# Shaping a nanobody against TerB

The starting design is a nanobody modelled against a mostly helical face of the tellurite resistance protein TerB from Enhygromyxa salina, possibly a single domain of that protein. Structures and binding effects throughout come from prediction, and none has been measured.

Target sequence: MAERDRILASLRVWVATAWADGTIADPERAALRRLIGYAQISEAEKAEAQTWLDSPINLEVGDLHELSLVRRQFIYRVAAALTRVDDNVDSAERALLDKLRAALDVDPGEAAEPDPE

Starting nanobody: QVQLVESGGGLVQAEGSLRLSCLVSGDLFGFYELGWYRQAPGKQREFVARIIAGRYIKYADSVRGRFTISKDNSKKTLYLQMGSLQPEDTAVYYCRLYNFDDYWGQGTQVTVSS

The two are predicted to dock like this:
Amino acid sequence: MAERDRILASLRVWVATAWADGTIADPERAALRRLIGYAQISEAEKAEAQTWLDSPINLEVGDLHELSLVRRQFIYRVAAALTRVDDNVDSAERALLDKLRAALDVDPGEAAEPDPE
Amino acid sequence: QVQLVESGGGLVQAEGSLRLSCLVSGDLFGFYELGWYRQAPGKQREFVARIIAGRYIKYADSVRGRFTISKDNSKKTLYLQMGSLQPEDTAVYYCRLYNFDDYWGQGTQVTVSS
């Protein structure tokens, strides 16, 4: 998997996580725009990813198991942080985070730290 | 292209305070994950504090309530305010930026004497 594909997959996961209850709150939307804007991908790819904020998208986890432990932990930490923007994590967001954690095969603890590979 | 330079370490008495700084060069300041880690002699490097997605803060349990992480976007600087320092806080402190590429600073030594 090419690096840009890994980055795009991660952004898509984070956007899908934010859509878990059918809406994206304004603080989550602002955070996602920043994450997309700083990604090391082309301007065309950034523009495509910005369109994902316009309507709900599904969580797709297919090739995420191929990523390093450090990257999988990072993807989860950002997803969890996004769901806490509103101070309340509803049941749909919790269910999606549980599905994501299982698909990423990462420790559910907030303090999970990457080890050297 | 991204460089992290820590400063502010030194020798301090127990119960004292220090503020560490991490100057971030390049375009990537403040995004994805910025954080502080530390490594005491003979121990594994451990997480201290992080800011995720530019806003969301997490602390290790051992430093919660004593340490405060913050940033100044205009100065491209990450800070760690360390209070109520104990000898167990003695370590090299590292700044980290993670944005799919993993960047670390050179470290700054903090020594807390009893």
């Amino acid at each position: 998997m090419a690096e840009r594909d890994r980055i795009l997959a991660s952004l898509r996961v984070w956007v899908a996580t934010a859509w878990a209850d059918g809406t994206i709150a304004d603080p989550e939307r602002a955070a996602l725009r920043r994450l997309i804007g700083y990604a090391q991908i082309s301007e065309a790819e950034k523009a495509e990813a910005q369109t994902w904020l316009d309507s709900p998208i599904n969580l797709e986890v297919g090739d995420l198991h191929e990523l390093s432990l450090v990257r999988r932990q990072f993807i989860y930490r950002v997803a969890a942080a996004l769901t806490r923007v509103d101070d309340n994590v509803d049941s749909a967001e919790r269910a999606l985070l549980d599905k994501l954690r299982a698909a990423l095969d990462v420790d559910p603890g907030e303090a999970a730290e990457p080890d050297p590979e | 292209q991204v460089q992290l330079v820590e400063s502010g370490g030194g020798l301090v008495q127990a119960e004292g305070s220090l503020r560490l700084s991490c100057l971030v060069s390049g375009d990537l300041f403040g995004f994805y994950e910025l954080g502080w880690y530390r490594q005491a002699p003979g121990k594994q490097r451990e997480f201290v504090a992080r800011i995720i997605a530019g806003r969301y803060i997490k602390y290790a349990d051992s430093v919660r309530g004593r340490f405060t992480i913050s940033k100044d976007n205009s100065k491209k600087t990450l800070y760690l305010q360390m209070g109520s320092l104990q000898p167990e806080d003695t370590a090299v402190y590292y700044c980290r930026l993670y944005n799919f590429d993993d960047y670390w600073g050179q470290g700054t030594q903090v020594t807390v004497s009893s």

Residues are numbered sequentially along each chain, without an antibody numbering scheme. The binder's CDR1 lies against target Trp14, Arg34, Leu35, Tyr38 and Phe74, with a salt bridge to Arg77. CDR2 covers target Arg77, Val78, Ala81 and Val85 and pairs with Glu113, while CDR3 touches Ile7, Ser10, Trp14, Val70, Arg71 and Phe74.

Each candidate carries one binder mutation and is compared with the baseline, the best design so far.

## 1. Lys58→Tyr

Problem: What does Lys58→Tyr do in CDR2?

Solution: The candidate matches the baseline in silico and is set aside. Lysine has no stable target contact, whereas tyrosine rests against target Ala81, Ala112, Glu113 and Pro114. Binder Ile52 loses target Ala81, however, which may offset the gain.

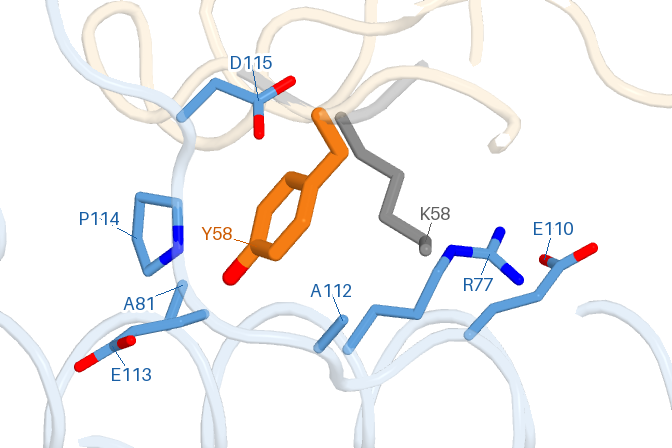
Lys58→Tyr near target Ala81, Ala112, Glu113 and Pro114, with the old side chain gray, the new one orange and target residues blue. Only one of the repeated predictions is pictured each time, with dashes for its possible hydrogen bonds; some don't hold up in repeat predictions, and the text doesn't count them.

## 2. Tyr56→Phe

Problem: Does removing a CDR2 hydroxyl with Tyr56→Phe matter?

Solution: Predicted performance is level, so the baseline stands. The ring keeps target Ala81 and trades Val85 for Ala31 and Leu82. One nonpolar setting seems as good as the other, and the hydroxyl looks dispensable.

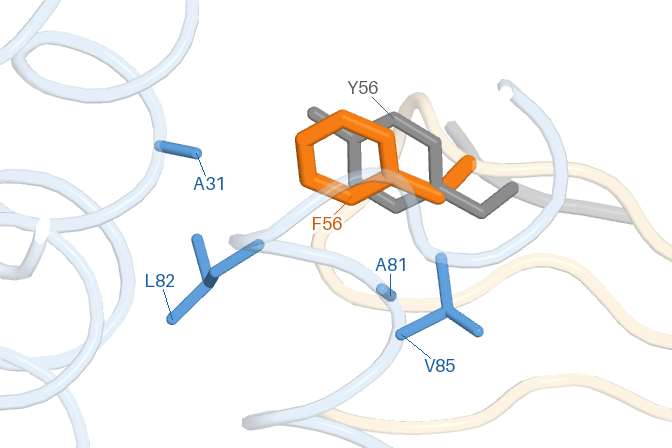
Tyr56→Phe with target Ala31, Ala81, Leu82 and Val85.

## 3. Glu33→Gly

Problem: How does CDR1 respond to Glu33→Gly?

Solution: The candidate underperforms badly in silico and is dropped. Glutamate forms a salt bridge with target Arg77; with glycine, no reliable binding arrangement emerges. Binder Arg50 and Arg96 also lie near that arginine, so the acid probably makes a positive cluster tolerable. Glycine may loosen the backbone too.

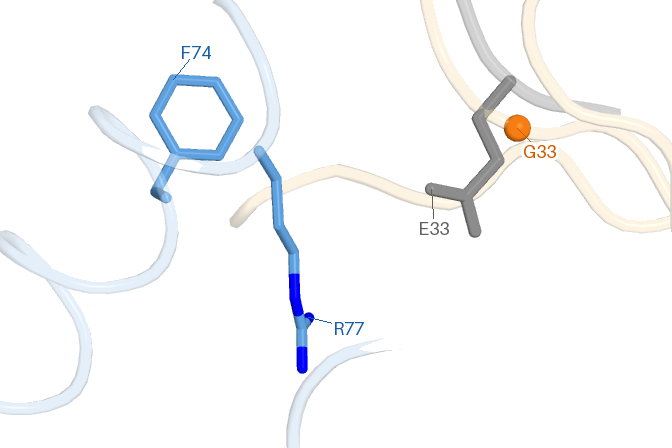
Glu33→Gly with target Phe74 and Arg77.

## 4. Lys58→Gln

Problem: What follows from Lys58→Gln, a neutral amide in CDR2?

Solution: This candidate outperforms in silico and becomes the baseline. Where lysine has no lasting partner, glutamine just grazes target Arg77, too little to explain the gain. Shedding positive charge near that arginine may help, but tyrosine also sheds it without benefit, so charge cannot be the whole story.

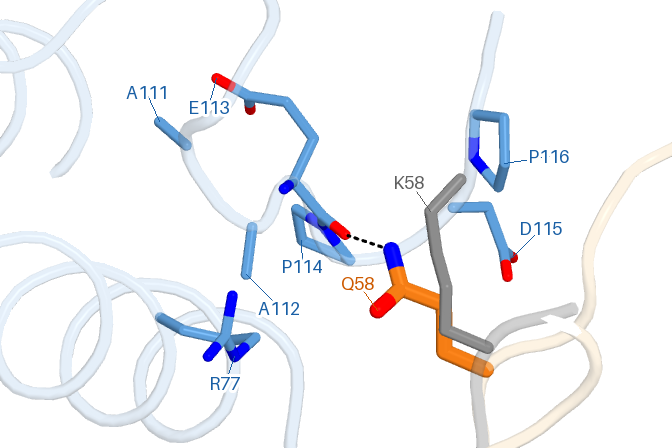
Lys58→Gln with target Arg77 and the stretch from Ala111 to Pro116.

## 5. Phe31→Val

Problem: How does the smaller side chain of Phe31→Val fare in CDR1?

Solution: It outperforms in silico, and Val31 joins Gln58 in the baseline. Phe31 touches the target in the starting model but has no consistent contact once Gln58 is present. Valine settles against target Arg34, Leu35 and Tyr38, suggesting that a compact group fits this helix better.

Elsewhere, binder Tyr56 gains target Pro114 and binder Ala53 loses Leu35. Binder Arg55 is no longer close to target Arg34, which may ease repulsion.

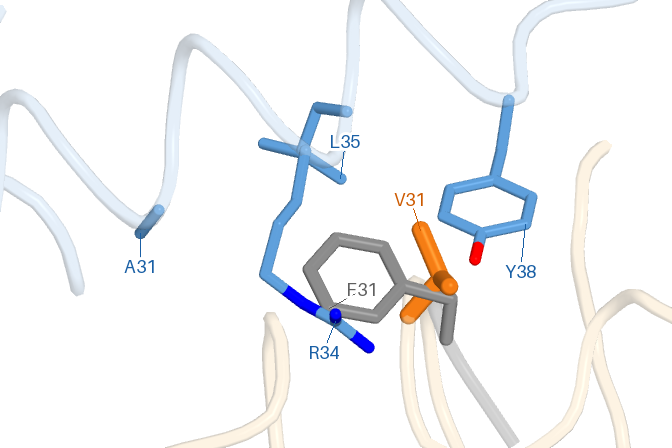
Phe31→Val with target Arg34, Leu35 and Tyr38.

## 6. Tyr98→Phe

Problem: What happens when Tyr98→Phe removes a hydroxyl from CDR3?

Solution: The result underperforms in silico, and tyrosine stays. The ring retains target Val70 and Phe74 and adds Arg71, but the binder shifts. Its Val31 loses target Arg34 and its Tyr56 loses Pro114, so the cost may arise away from the mutation.

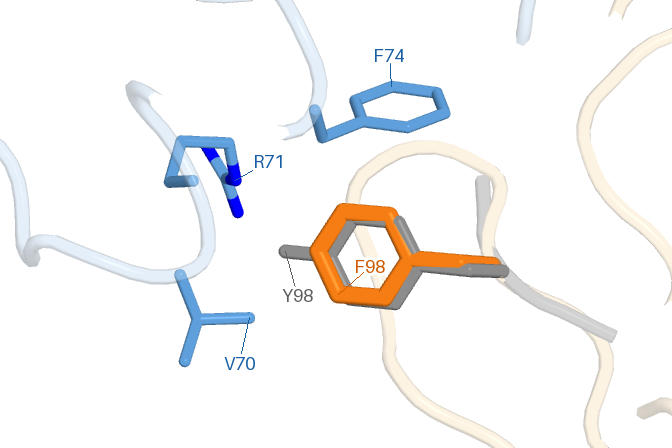
Tyr98→Phe with target Val70, Arg71 and Phe74.

## 7. Tyr32→Leu

Problem: Can leucine stand in for a CDR1 aromatic through Tyr32→Leu?

Solution: In silico the candidate underperforms, so it is discarded. Tyrosine lies against target Trp14, Leu35, Tyr38 and Phe74 and hydrogen-bonds to the backbone of Leu35 and Ala39. Leucine keeps only the packing with Trp14 and Leu35.

The binder moves, and although its Phe29 finds target Tyr38, its Val31 loses Arg34, Leu35 and Tyr38. Tyrosine's ring and hydroxyl together appear to anchor the loop.

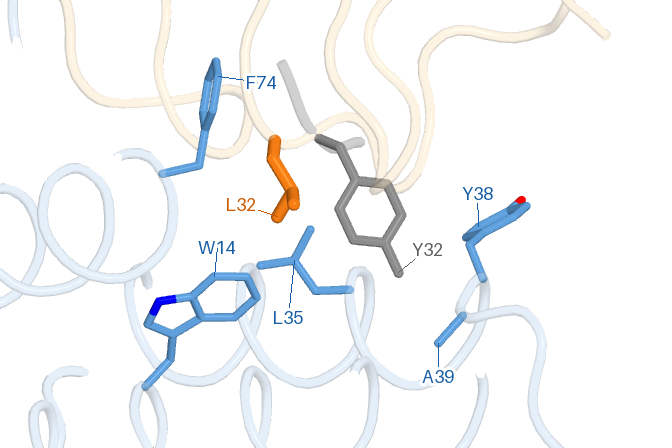
Tyr32→Leu with target Trp14, Leu35, Tyr38, Ala39 and Phe74.

## 8. Tyr56→Val

Problem: What comes of shrinking a CDR2 side chain with Tyr56→Val?

Solution: The candidate outperforms in silico, adding Val56 to the baseline alongside Val31 and Gln58. Tyrosine touches target Ala81 and Pro114, while valine keeps only Ala81 and the binder repositions. Since phenylalanine merely ties with tyrosine, losing the ring's bulk may be what lets the binder seat better.

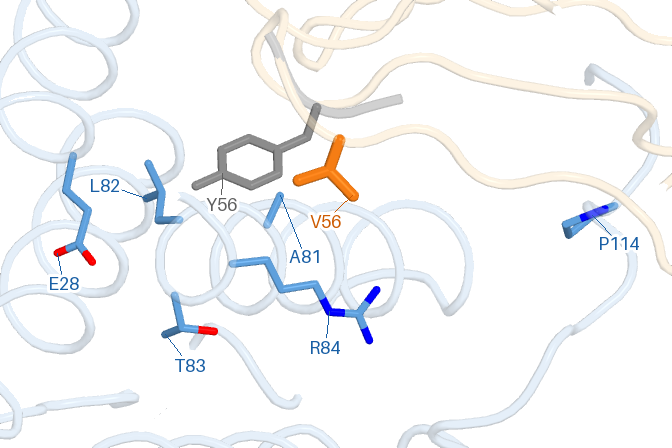
Tyr56→Val with target Ala81, Leu82, Arg84 and Pro114.

## 9. Val31→Tyr

Problem: Where does Val31→Tyr in CDR1 leave the design?

Solution: It underperforms in silico, and valine is retained. Tyrosine gives up valine's contacts with target Arg34, Leu35 and Tyr38 and finds no stable replacement. Binder Leu28 also loses target Tyr38, and binder Tyr32 loses its hydrogen bond to Ala39. Like phenylalanine, tyrosine seems too bulky here.

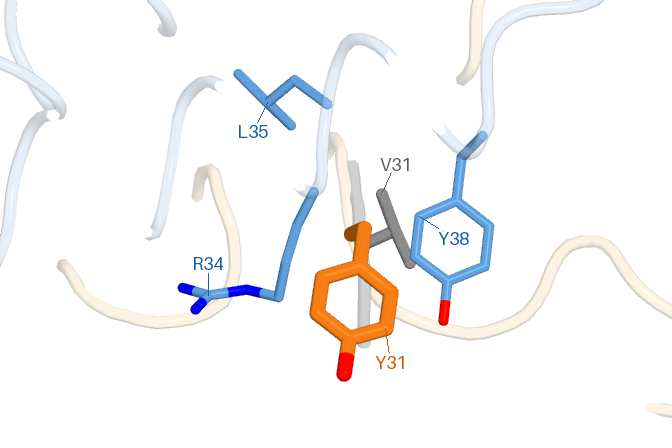
Val31→Tyr with target Arg34, Leu35 and Tyr38.

## 10. Asp102→Ile

Problem: What is the effect of Asp102→Ile, which makes a CDR3 position nonpolar?

Solution: The candidate underperforms by a wide margin in silico and is not kept. Aspartate has no persistent target contact, and isoleucine gains target Pro116, so the contacts do not explain the loss. The acid may support the loop's shape or the local charge balance.

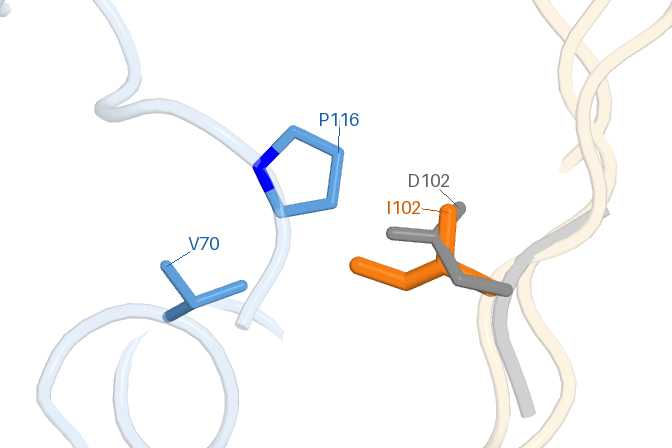
Asp102→Ile with target Val70 and Pro116.

## 11. Val56→Ala

Problem: Does trimming CDR2 with Val56→Ala change the picture?

Solution: The two designs tie in silico, and Val56 remains. Alanine touches target Ala81 just as valine does, and binder Gln58 picks up target Ala112. A small nonpolar side chain is apparently enough.

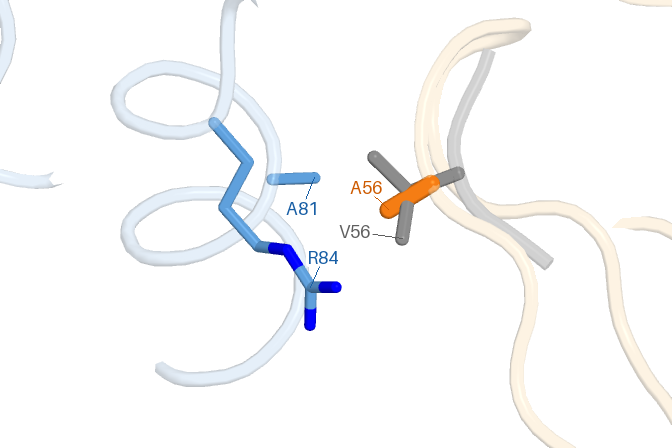
Val56→Ala with target Ala81 and Arg84.

## 12. Ile52→Met

Problem: How does one hydrophobic residue compare with another in the CDR2 mutation Ile52→Met?

Solution: Methionine underperforms heavily in silico, so isoleucine stays. Both contact target Arg77, Val78 and Ala81, although binder Glu33 loses its packing against target Phe74. That hardly accounts for so large a drop. Rigid, branched isoleucine may fit this helix in a way that flexible methionine cannot.

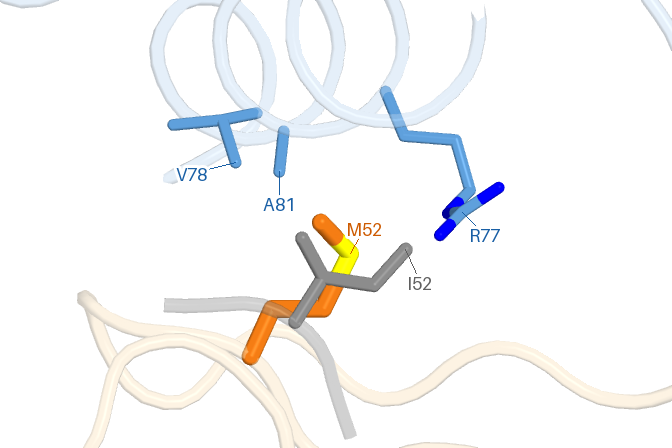
Ile52→Met with target Arg77, Val78 and Ala81.

## 13. Arg55→Ile

Problem: What does exchanging a CDR2 charge for a branched hydrocarbon, Arg55→Ile, bring?

Solution: This candidate underperforms sharply in silico, leaving the baseline unchanged. Arginine only brushes target Pro27 and Ala31, while isoleucine lies against Ala31, Leu82 and Val85. Meanwhile binder Leu28 loses target Tyr38, and binder Tyr32 loses its hydrogen bond to Ala39. The new packing may come at the expense of CDR1.

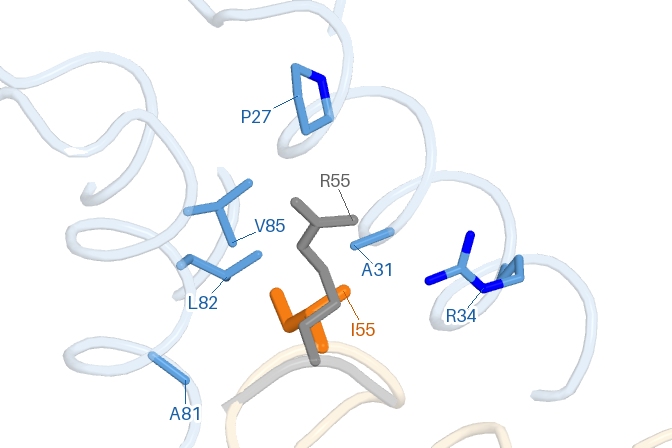
Arg55→Ile with target Pro27, Ala31, Leu82 and Val85.

## 14. Tyr98→Leu

Problem: What if Tyr98→Leu puts an aliphatic side chain in CDR3?

Solution: It runs even with the baseline in silico and is not adopted. Leucine preserves tyrosine's contacts with target Val70 and Phe74. Binder Phe100 gains packing against target Arg71, while binder Glu33 loses Phe74. Neither ring nor hydroxyl seems essential, so phenylalanine's setback more likely reflects fit.

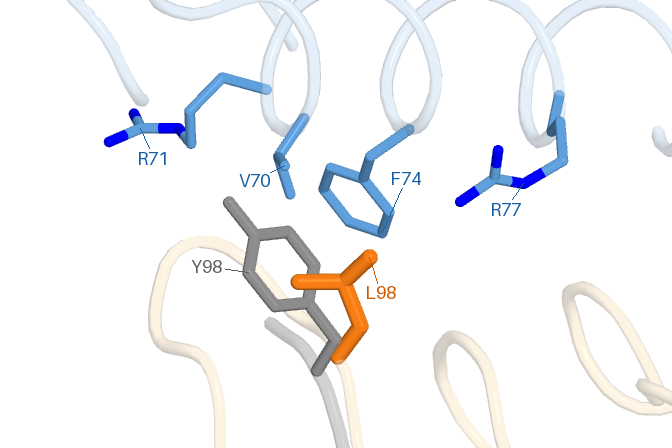
Tyr98→Leu with target Val70, Arg71 and Phe74.

## 15. Arg55→Leu

Problem: How does Arg55→Leu play out in CDR2?

Solution: Leucine is on a par with arginine in silico, so Arg55 stays. Light contact with target Pro27 and Ala31 gives way to packing against Ala31, Ala81 and Leu82, without the CDR1 losses seen with isoleucine. That suggests isoleucine's trouble is its branching next to the backbone, more than the missing charge.

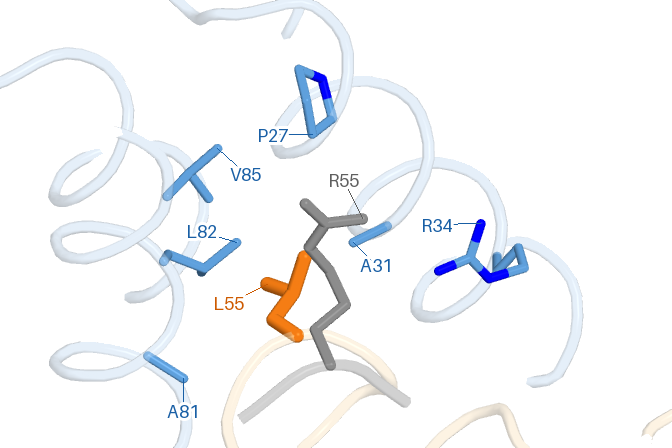
Arg55→Leu with target Pro27, Ala31, Ala81 and Leu82.

## 16. Tyr98→Trp

Problem: What does the larger ring of Tyr98→Trp do in CDR3?

Solution: In silico it underperforms severely and is rejected. Tryptophan keeps target Phe74 but exchanges Val70 for Trp14. Binder Val31 loses target Arg34, and binder Tyr32 loses Tyr38. The indole plausibly intrudes on space that CDR1 needs.

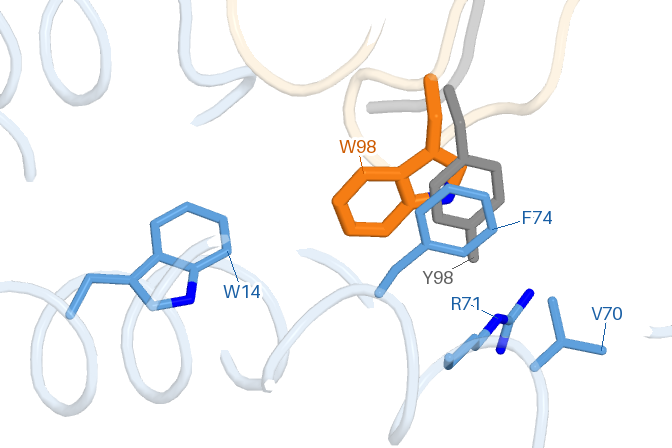
Tyr98→Trp with target Trp14, Val70 and Phe74.

## What TerB wants from a binder

The best design is candidate 8, carrying Phe31→Val + Tyr56→Val + Lys58→Gln. It far outperforms the start in silico, and its interface is predicted with confidence.

Final nanobody: QVQLVESGGGLVQAEGSLRLSCLVSGDLFGVYELGWYRQAPGKQREFVARIIAGRVIQYADSVRGRFTISKDNSKKTLYLQMGSLQPEDTAVYYCRLYNFDDYWGQGTQVTVSS

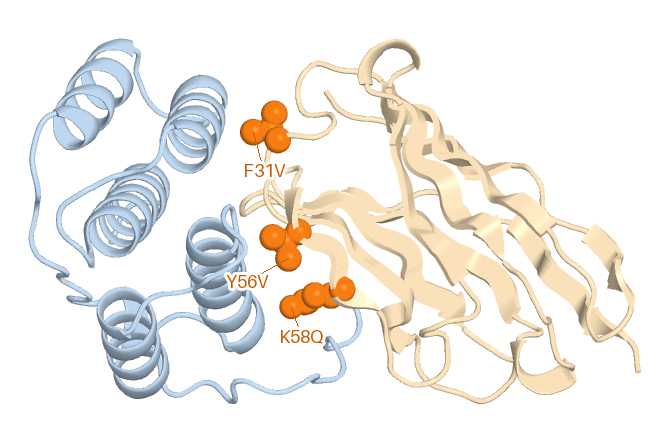
The whole final complex, with the target pale blue, the binder pale orange and side chains that differ from the start as orange spheres.

In CDR1, the predictions favor compact Val31 against target Arg34, Leu35 and Tyr38. Beside it they favor Tyr32, which combines aromatic packing with hydrogen bonds to the target backbone, and acidic Glu33 facing target Arg77.

In CDR2, they favor Ile52 against target Arg77, Val78 and Ala81, valine or alanine at 56, and glutamine at 58. Position 55 accepts arginine or leucine.

In CDR3, they favor tyrosine or leucine at 98 over target Val70 and Phe74, and aspartate at 102. Binder Phe100, against target Ile7, Ser10, Trp14 and Phe74, and binder Arg50, paired with target Glu113, also carry the modelled interface, though neither is tested by mutation.

The predictions argue against aromatic rings at binder positions 31 and 56, leucine at 32, glycine at 33, methionine at 52, isoleucine at 55 or 102, and phenylalanine or tryptophan at 98. Added hydrophobic contact is no guarantee of better predicted binding, especially when it coincides with CDR1 losing its hold.